Side-chain chemistry of a minibinder against the putative lipoprotein VirB7

How can a small helical protein cover a greasy surface while also accommodating the polar groups scattered across it? That was the problem posed by the type IV secretion system putative lipoprotein VirB7 from Bacteroidota. Its largely helical site mixed aromatic and aliphatic side chains with threonines, amides and charged residues, and such groups are costly to take out of water unless they find new partners.

Target sequence: MKKIVFFTLILAGLASCQNATDVPQLELTLSKEIKKNTELSTFIMQAKDNANELARGCVEMHEKAQQYLTVNFDSLDTAQQEQLVKLDYEYVEMWYKFNVKFTEQTVQLMEYLKDESIPKEELIEMGKSIAQVNTFVQELKDTYGQDLKLDPYPAPVQ

Starting binder sequence: LKGLSPDKEEIMFGALVGLAIFKREQGKSEDEIKEKLMEIVRKFDDDDDEVEEFVDEVLDEAEEEMEENQ

Co-folded model of the target and the binder:
């Protein structure tokens, strides 16, 4: 009955998301061995960068939405209602675009696992690094997923 | 799975669990997710029973992790 305390500590870092100016940031330290493998280290760092871009997007969209969330949707004028619906579409699109990258990342990781020329130790470090990215993304979803529960109101046009 | 060391299999499993969770949260059906996972894992093993067993374990773990985060 062992807990992985490492993942819990990452979640604790995001628990203070009430401060909308705090942009969570994933930090990865790569070993000397994996840094010599330019392809693998580039892959890992791109995965980190994509996750950190998502984090910035989540905070930005959350901040924009907050100016409307303190009032009743029906009490907003027409322009404000349209802006809020547009923000919701942009938020969904941001996560959809990230999902495309995340899917491609997962497929590419599988291709590396098939590559017999890559040392096992480097593959294990890659796997652990991608697991950290994965955990970070899940924490972003848990923190900012409440913003996604805004069902789109009727489209402003059409 | 054929041709995978236990360490590689663990990495693969964790990555696929993450993918399954993410796809489910996008509203993909369980059947769509399973089909995608089967497609990926078949690249490592041509025994459909072993592939399906592995994928079912991934899907079970994804469901457990989503329940724990509630």
């Amino acid at each position: 009955m062992k807990k992985i305390v490492f993942f819990t500590l990452i979640l604790a870092g995001l628990a203070s998301c009430q401060n909308a100016t705090d942009v969570p940031q994933l930090e990865l330290t790569l070993s000397k061995e994996i840094k010599k493998n330019t392809e693998l280290s580039t892959f890992i760092m791109q995965a980190k960068d994509n996750a950190n871009e998502l984090a910035r997007g989540c905070v930005e969209m959350h901040e924009k939405a907050q100016q409307y969330l303190t009032v009743n949707f029906d009490s907003l004028d027409t322009a404000q209602q349209e802006q809020l619906v547009k923000l919701d579409y942009e938020y969904v699109e941001m996560w959809y675009k990230f999902n495309v990258k995340f899917t491609e990342q997962t497929v590419q990781l599988m291709e590396y696992l098939k590559d017999e020329s890559i040392p096992k130790e480097e593959l294990i470090e890659m796997g652990k690094s991608i697991a950290q990215v994965n955990t970070f993304v899940q924490e972003l979803k848990d923190t900012y997923g409440q913003d996604l529960k805004l069902d789109p109101y009727p489209a402003p046009v059409q | 799975l054929k041709g995978l060391s236990p360490d590689k299999e663990e990495i693969m499993f964790g990555a696929l669990v993450g993918l399954a969770i993410f796809k489910r949260e996008q509203g993909k059906s369980e059947d769509e997710i399973k089909e995608k996972l089967m497609e990926i894992v078949r690249k490592f093993d041509d025994d459909d029973d072993e592939v399906e067993e592995f994928v079912d374990e991934v899907l079970d773990e994804a469901e457990e992790e989503m329940e724990e985060n509630q």

The 70-residue binder had three helices. Its first lay along the site, reaching from target K120 and I124 to target W95 and K141, while F44 on its second met target M110 and K114. Each trial altered the working design, the best one found up to that point. Every structure, and every gain, loss or tie described here, was a computational estimate and not a measurement.

The first trial made the change L19Y in the middle of the binder's first helix, where leucine rested against target F102, T103 and T106. The variant ranked worse, and the starting design was retained. No reliable placement on the target emerged. Tyrosine is longer and more rigid than leucine, so it may have fitted poorly into a space suited to a compact, nonpolar side chain.

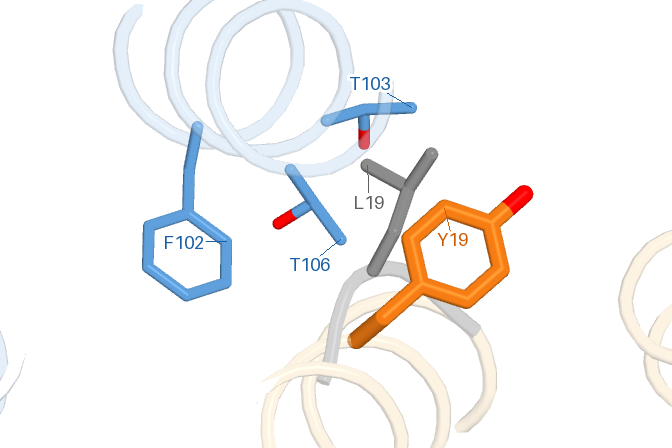
L19Y beside target F102, T103 and T106, with the old side chain in gray, the new one in orange and target residues in blue. These views use one predicted model apiece and draw its polar contacts as dashes; the text follows the consensus of the predictions, so the two can differ.

Trial 2 combined A15G+F22Y on the same helix. Binder A15 only grazed target T106, L109, M110 and N134, whereas F22 nestled among W95, F98, N99 and F102. The pair was strongly disfavored by the calculation, and the binding geometry became uncertain. Glycine tends to loosen a helix, and tyrosine may have brought an unsatisfied hydroxyl into the aromatic cluster, but the two effects could not be separated.

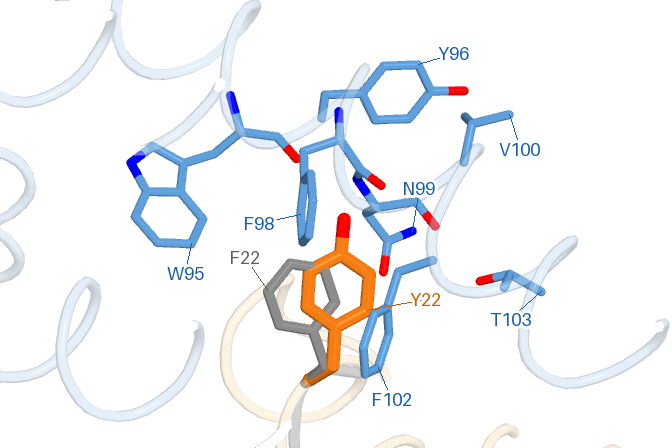
F22Y laid onto the earlier design's pose, near target W95, F98, N99 and F102.

In trial 3, I11W replaced a first-helix isoleucine that lay against target L109, L113, I124 and G127. This design was predicted to bind much more weakly and could not be placed with confidence. Tryptophan is also hydrophobic, so the likely difficulty was shape: its broad indole ring needs far more room than isoleucine.

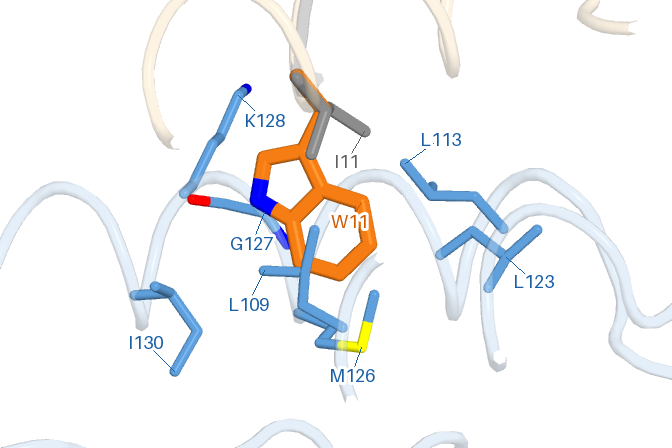
I11W laid onto the earlier design's pose, among target L109, L113, L123 and G127.

Trial 4 introduced E25Q near the end of the first helix, where glutamate touched target K141 and formed a salt bridge with it. The change was predicted to improve binding greatly, and the variant became the working design. Q25 now contacted target Q138 and hydrogen-bonded to it, and the binder shifted. Binder L4 reached target L113, and binder K8 gained a salt bridge with target E116. Binder I11 exchanged target L109 and G127 for L123, while binder D7 left target I124. An exposed salt bridge often yields little once the cost of displacing water is paid, and the neutral amide may have let the whole helix settle more favorably.

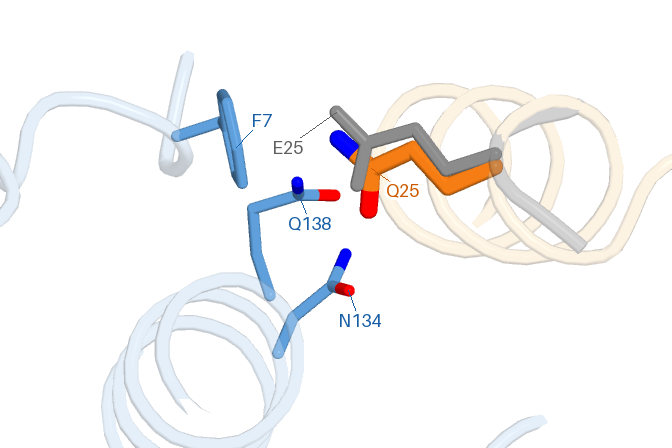
E25Q with target F7, N134 and Q138, the old binder laid onto the new pose.

Trial 5 paired F22Y+E32L. Binder F22 now sat against target F98, N99 and F102, while E32, on the second helix, had no lasting contact with the target. The result ranked far worse, with no dependable model of the complex. Since both variants containing Y22 fared badly, the added hydroxyl was a reasonable suspect, although it was never tested alone.

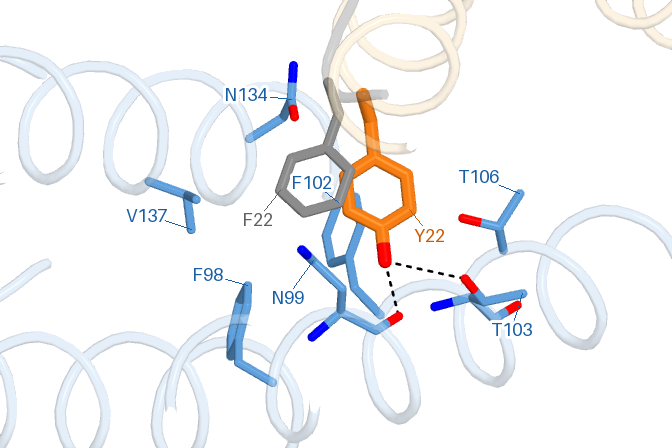
F22Y near target F98, N99, F102 and V137.

Trial 6 made the change N69P at the end of the binder's third helix, where asparagine had no stable partner on the target. Predicted binding was essentially unchanged, and the working design kept N69. The proline also stayed clear of the target. So near the chain's end, there was probably little helix left for it to disrupt.

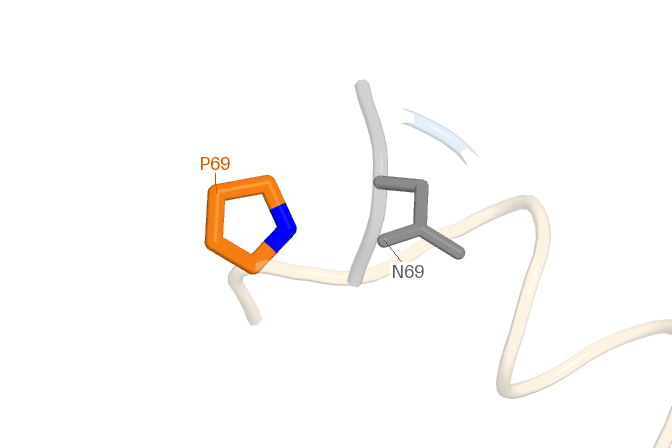
N69P with the old binder laid onto the new pose and no target residue close enough to be drawn.

In trial 7, E57Y replaced a third-helix glutamate that just brushed target K3. The calculation strongly disfavored it. Y57 found no persistent target contact. Elsewhere, binder F22 and Q26 gained contacts with target N134 and N99, respectively, but binder L16 lost target M110, and the backbone of binder G18 lost a hydrogen bond to target N134. The faint original contact did not readily explain so large an effect.

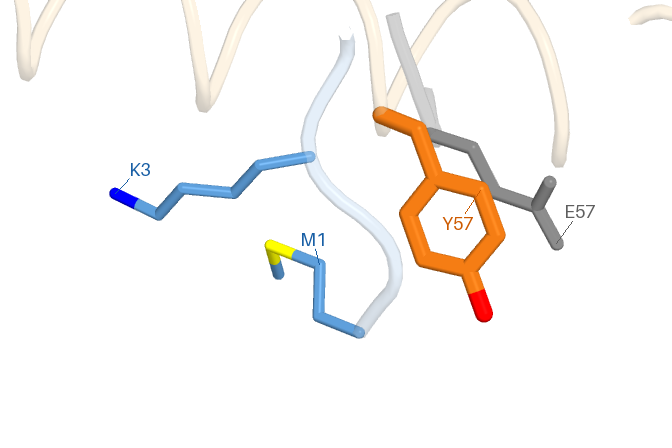
E57Y with target M1 and K3.

Trial 8 tested E57V at that same glutamate near target K3. This too was predicted to impair binding greatly. Valine made no consistent contact, and the binder moved: its Q25 reached target K141, but its L4 and M12 left target L113, and its L16 left M110. Two quite different replacements had both removed a negative charge, suggesting that E57 mattered indirectly, through electrostatics or the binder's own fold.

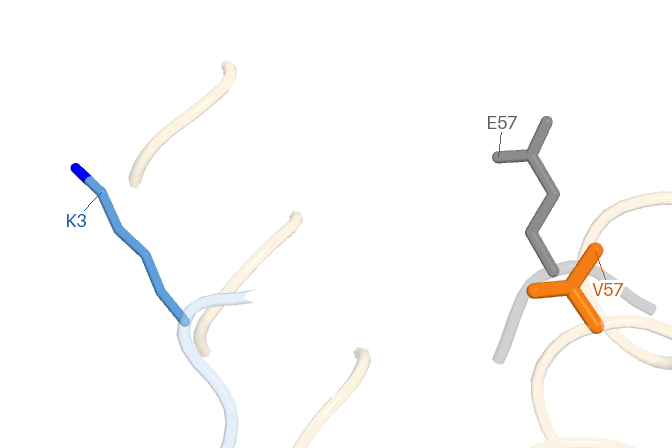
E57V with target K3.

Trial 9 reversed a charge on the first helix with E10K. The glutamate had lain against K2 and I4, near the target's amino terminus. The variant was predicted to bind far more weakly, and its position on the target was unresolved. Repulsion between the new lysine and target K2 was a plausible cause.

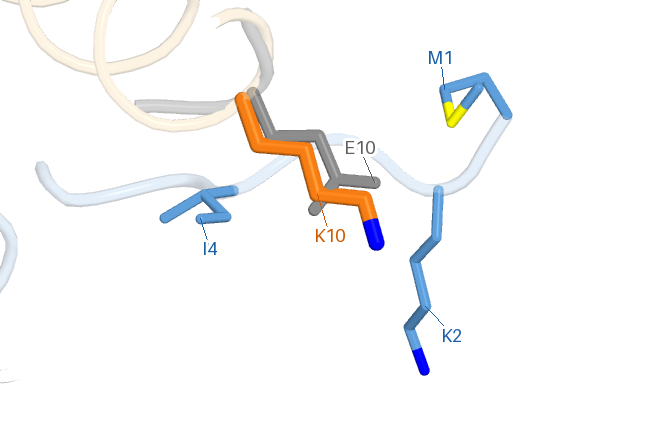
E10K laid onto the earlier design's pose, near target M1, K2 and I4.

Trial 10 made the changes S5P+P6A where the binder's opening loop entered its first helix. Neither original residue held a steady contact with the target. The design ranked much worse and yielded no trustworthy complex. Contacts offered no explanation, but serine followed by proline often starts a helix well, and moving the proline may have disturbed that arrangement.

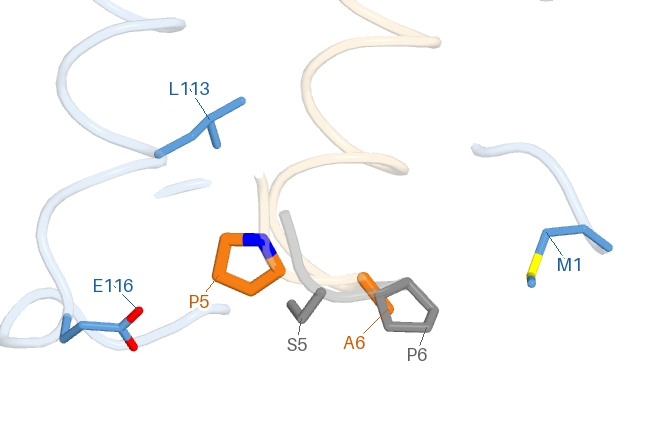
S5P+P6A laid onto the earlier design's pose, with target M1, L113 and E116.

Trial 11 joined Q26M+E50A. Binder Q26, at the end of the first helix, leaned on target W95, while E50, on the third, had no regular target contact. The calculation showed no clear preference, so neither change was carried forward. M26 still lay against W95, and A50 remained out of contact. Methionine and glutamine have similar reach, which perhaps let either cover the tryptophan.

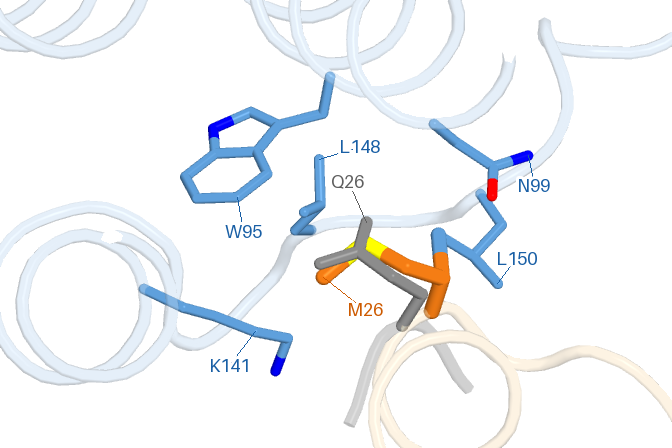
Q26M near target W95, N99 and K141.

In trial 12, G14P+A15R altered neighboring residues within the first helix. Binder G14 lightly touched target I4 and F6, and A15 skimmed F6, T106, L109 and M110. Together the changes were predicted to impair binding severely, and no convincing pose was found. Proline interrupts a helix's backbone hydrogen bonds, while arginine would have pushed a long, charged group toward a mostly nonpolar patch. Either could have been responsible.

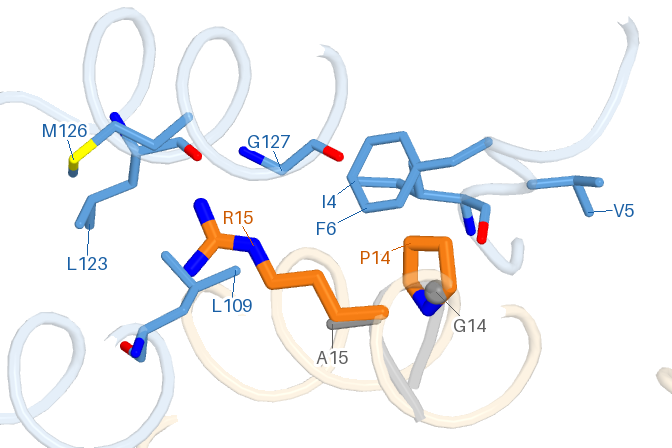
G14P+A15R laid onto the earlier design's pose, near target I4, F6 and L109.

Trial 13 made the single change A15V, at the alanine lying loosely against target F6, T106, L109 and M110. It ranked about level with the working design, which retained alanine. Valine made fuller contact with target L109 and M110. There seemed to be room for a small branched group, though its extra burial may have been offset by valine's weaker preference for helices.

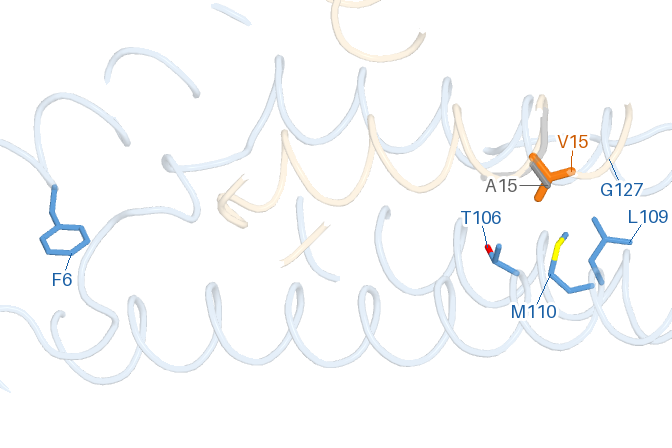
A15V among target F6, T106, L109 and M110.

Trial 14 turned to the second helix with F44W, where phenylalanine rested on target M110 and K114. Much weaker binding was predicted, and the calculation could not settle on an arrangement of the two proteins. The larger ring system may have crowded the target or the binder's neighboring helix, even though the side chain remained aromatic.

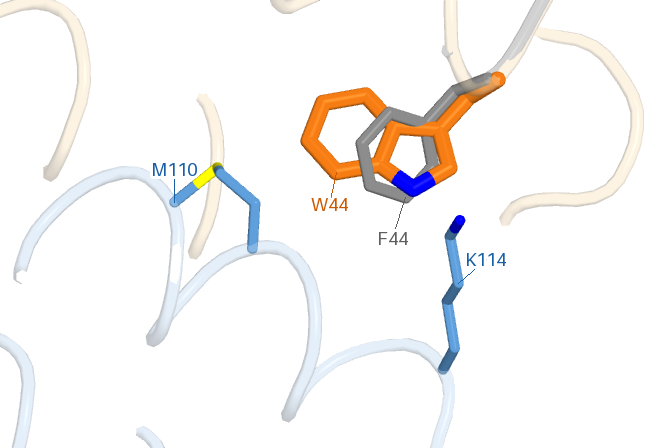
F44W laid onto the earlier design's pose, beside target M110 and K114.

Trial 15 combined L19E+E65I. Binder L19 contacted target F102, T103 and T106, while E65, on the third helix, was only marginally in touch with target V5 and F7. This pair was heavily disfavored by the calculation and left the pose in doubt. Burying a carboxylate beside F102 would be costly, consistent with a need for a compact hydrophobic residue at position 19, but E65I may also have contributed.

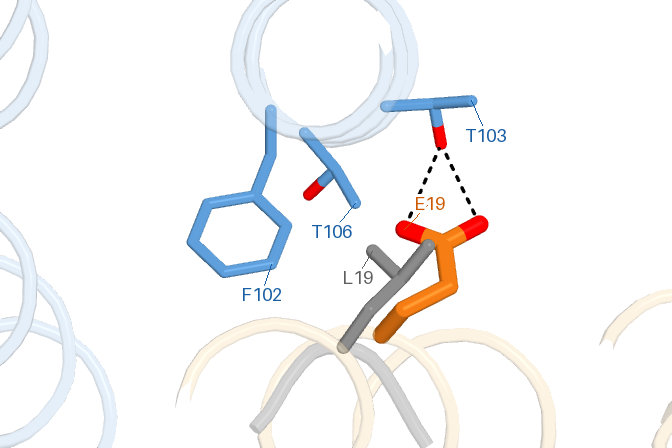
L19E beside target F102, T103 and T106.

Trial 16 made the changes D7Y+K28Y at opposite ends of the first helix. Binder D7 touched target K120 and formed a salt bridge with it, and K28, in the loop after the helix, scarcely reached target N99. The variant was predicted to bind more tightly and became the working design, now carrying both tyrosines along with Q25. Y7 spread across target K120, L123 and I124, and Y28 hydrogen-bonded to target N99. As the binder shifted, its F22, Q25 and F44 gained contacts with target W95, K141 and L113, respectively. Binder L4 lost target L113, and the backbone hydrogen bond from binder G18 to target N134 disappeared. Broader nonpolar coverage and the new hydrogen bond plausibly outweighed the losses, but neither tyrosine could be credited alone.

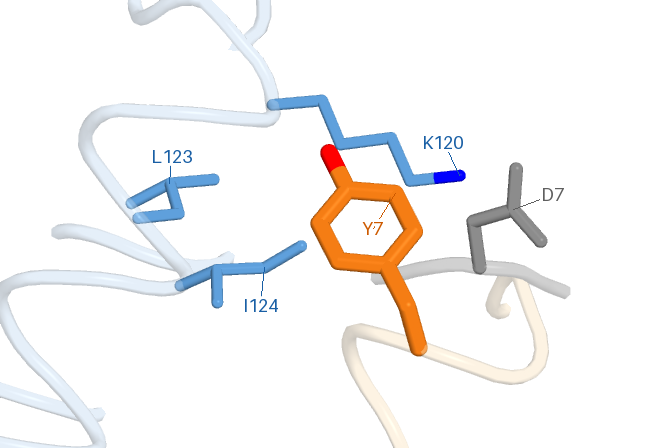
D7Y with target K120, L123 and I124.

Trial 17 introduced K8Q+Q25M in the first helix. Binder K8 lay along target L113 and L123, hydrogen-bonded to the L113 backbone and formed a salt bridge with E116, while binder Q25 rested against target K141. The design ranked far worse. Q8 preserved the backbone hydrogen bond but lost both the packing and the salt bridge. M25 still touched K141, and binder F44 lost target L113. The visible losses pointed toward position 8, where lysine had supplied both a hydrocarbon stem and a charged tip, although a cost from M25 could not be excluded.

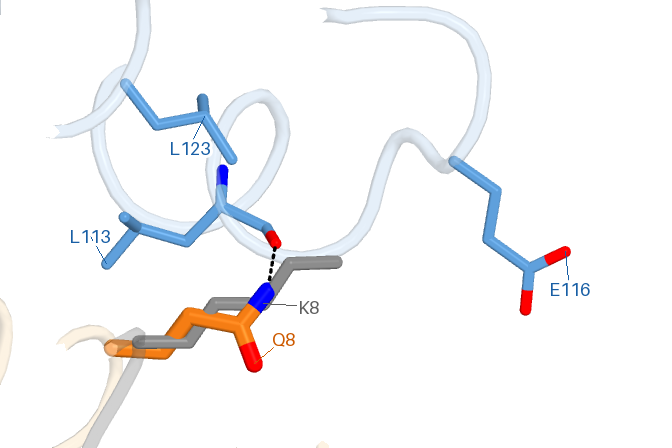
K8Q with target L113, E116 and L123.

In trial 18, A15L replaced the first-helix alanine, which by then sat against target L109. The change was predicted to impair binding and was not kept. Leucine reached target I130 as well as L109, and binder Q25 recovered its hydrogen bond to target Q138, but binder F44 lost target L113. Given that valine had been tolerated in the previous working design, leucine's greater length may have nudged the binder out of its best fit.

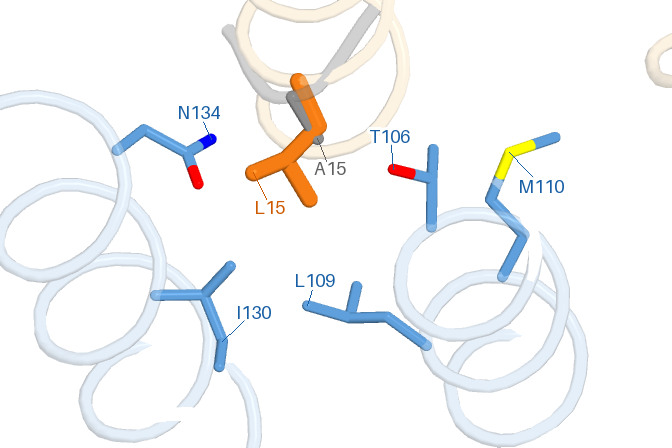
A15L among target T106, L109, M110 and I130.

The best design overall was the one from trial 16, carrying D7Y+E25Q+K28Y. It ranked far better than the start, and its interface was predicted with confidence.

Final binder sequence: LKGLSPYKEEIMFGALVGLAIFKRQQGYSEDEIKEKLMEIVRKFDDDDDEVEEFVDEVLDEAEEEMEENQ

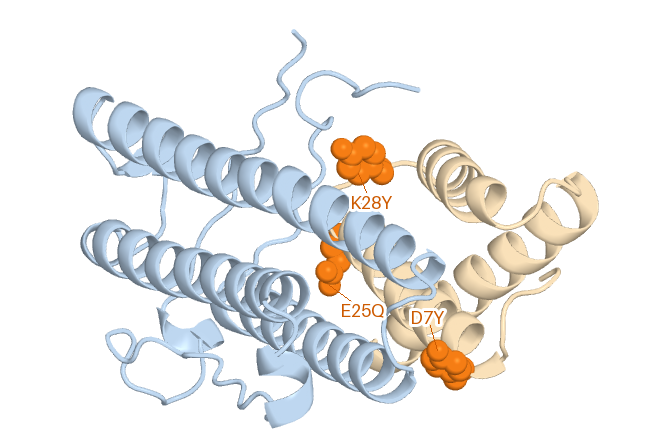
The whole final complex, with the target in pale blue, the binder in pale orange and side chains that differ from the start as orange spheres.

Taken together, the predictions favored a first helix with hydrophobic side chains closely matched to the available space. Binder I11 met target L113, L123 and I124, a small residue at position 15 faced L109, L19 covered F102 and the nearby threonines, and F22 occupied the aromatic cluster of W95, F98 and F102. Binder M12, L16, I40 and F44 gathered around target M110. Larger replacements, namely tryptophan at 11 or 44, leucine at 15 and tyrosine at 19, were disfavored. Tyrosine at 22 and glutamate at 19 appeared only in disfavored pairs and warranted caution.

Around this core, the predictions favored neutral glutamine over glutamate at binder position 25, and tyrosines together at 7 and 28, the first covering target K120, L123 and I124 and the second hydrogen-bonding to N99. Binder K23 supplied hydrogen bonds to target N99 and T103, and a long, positively charged side chain at position 8 appeared to suit target L113 and E116. Finally, the predictions favored keeping binder E10, E57 and the S5 and P6 helix start, and avoiding changes likely to break the first helix, even at positions that made little contact with the target.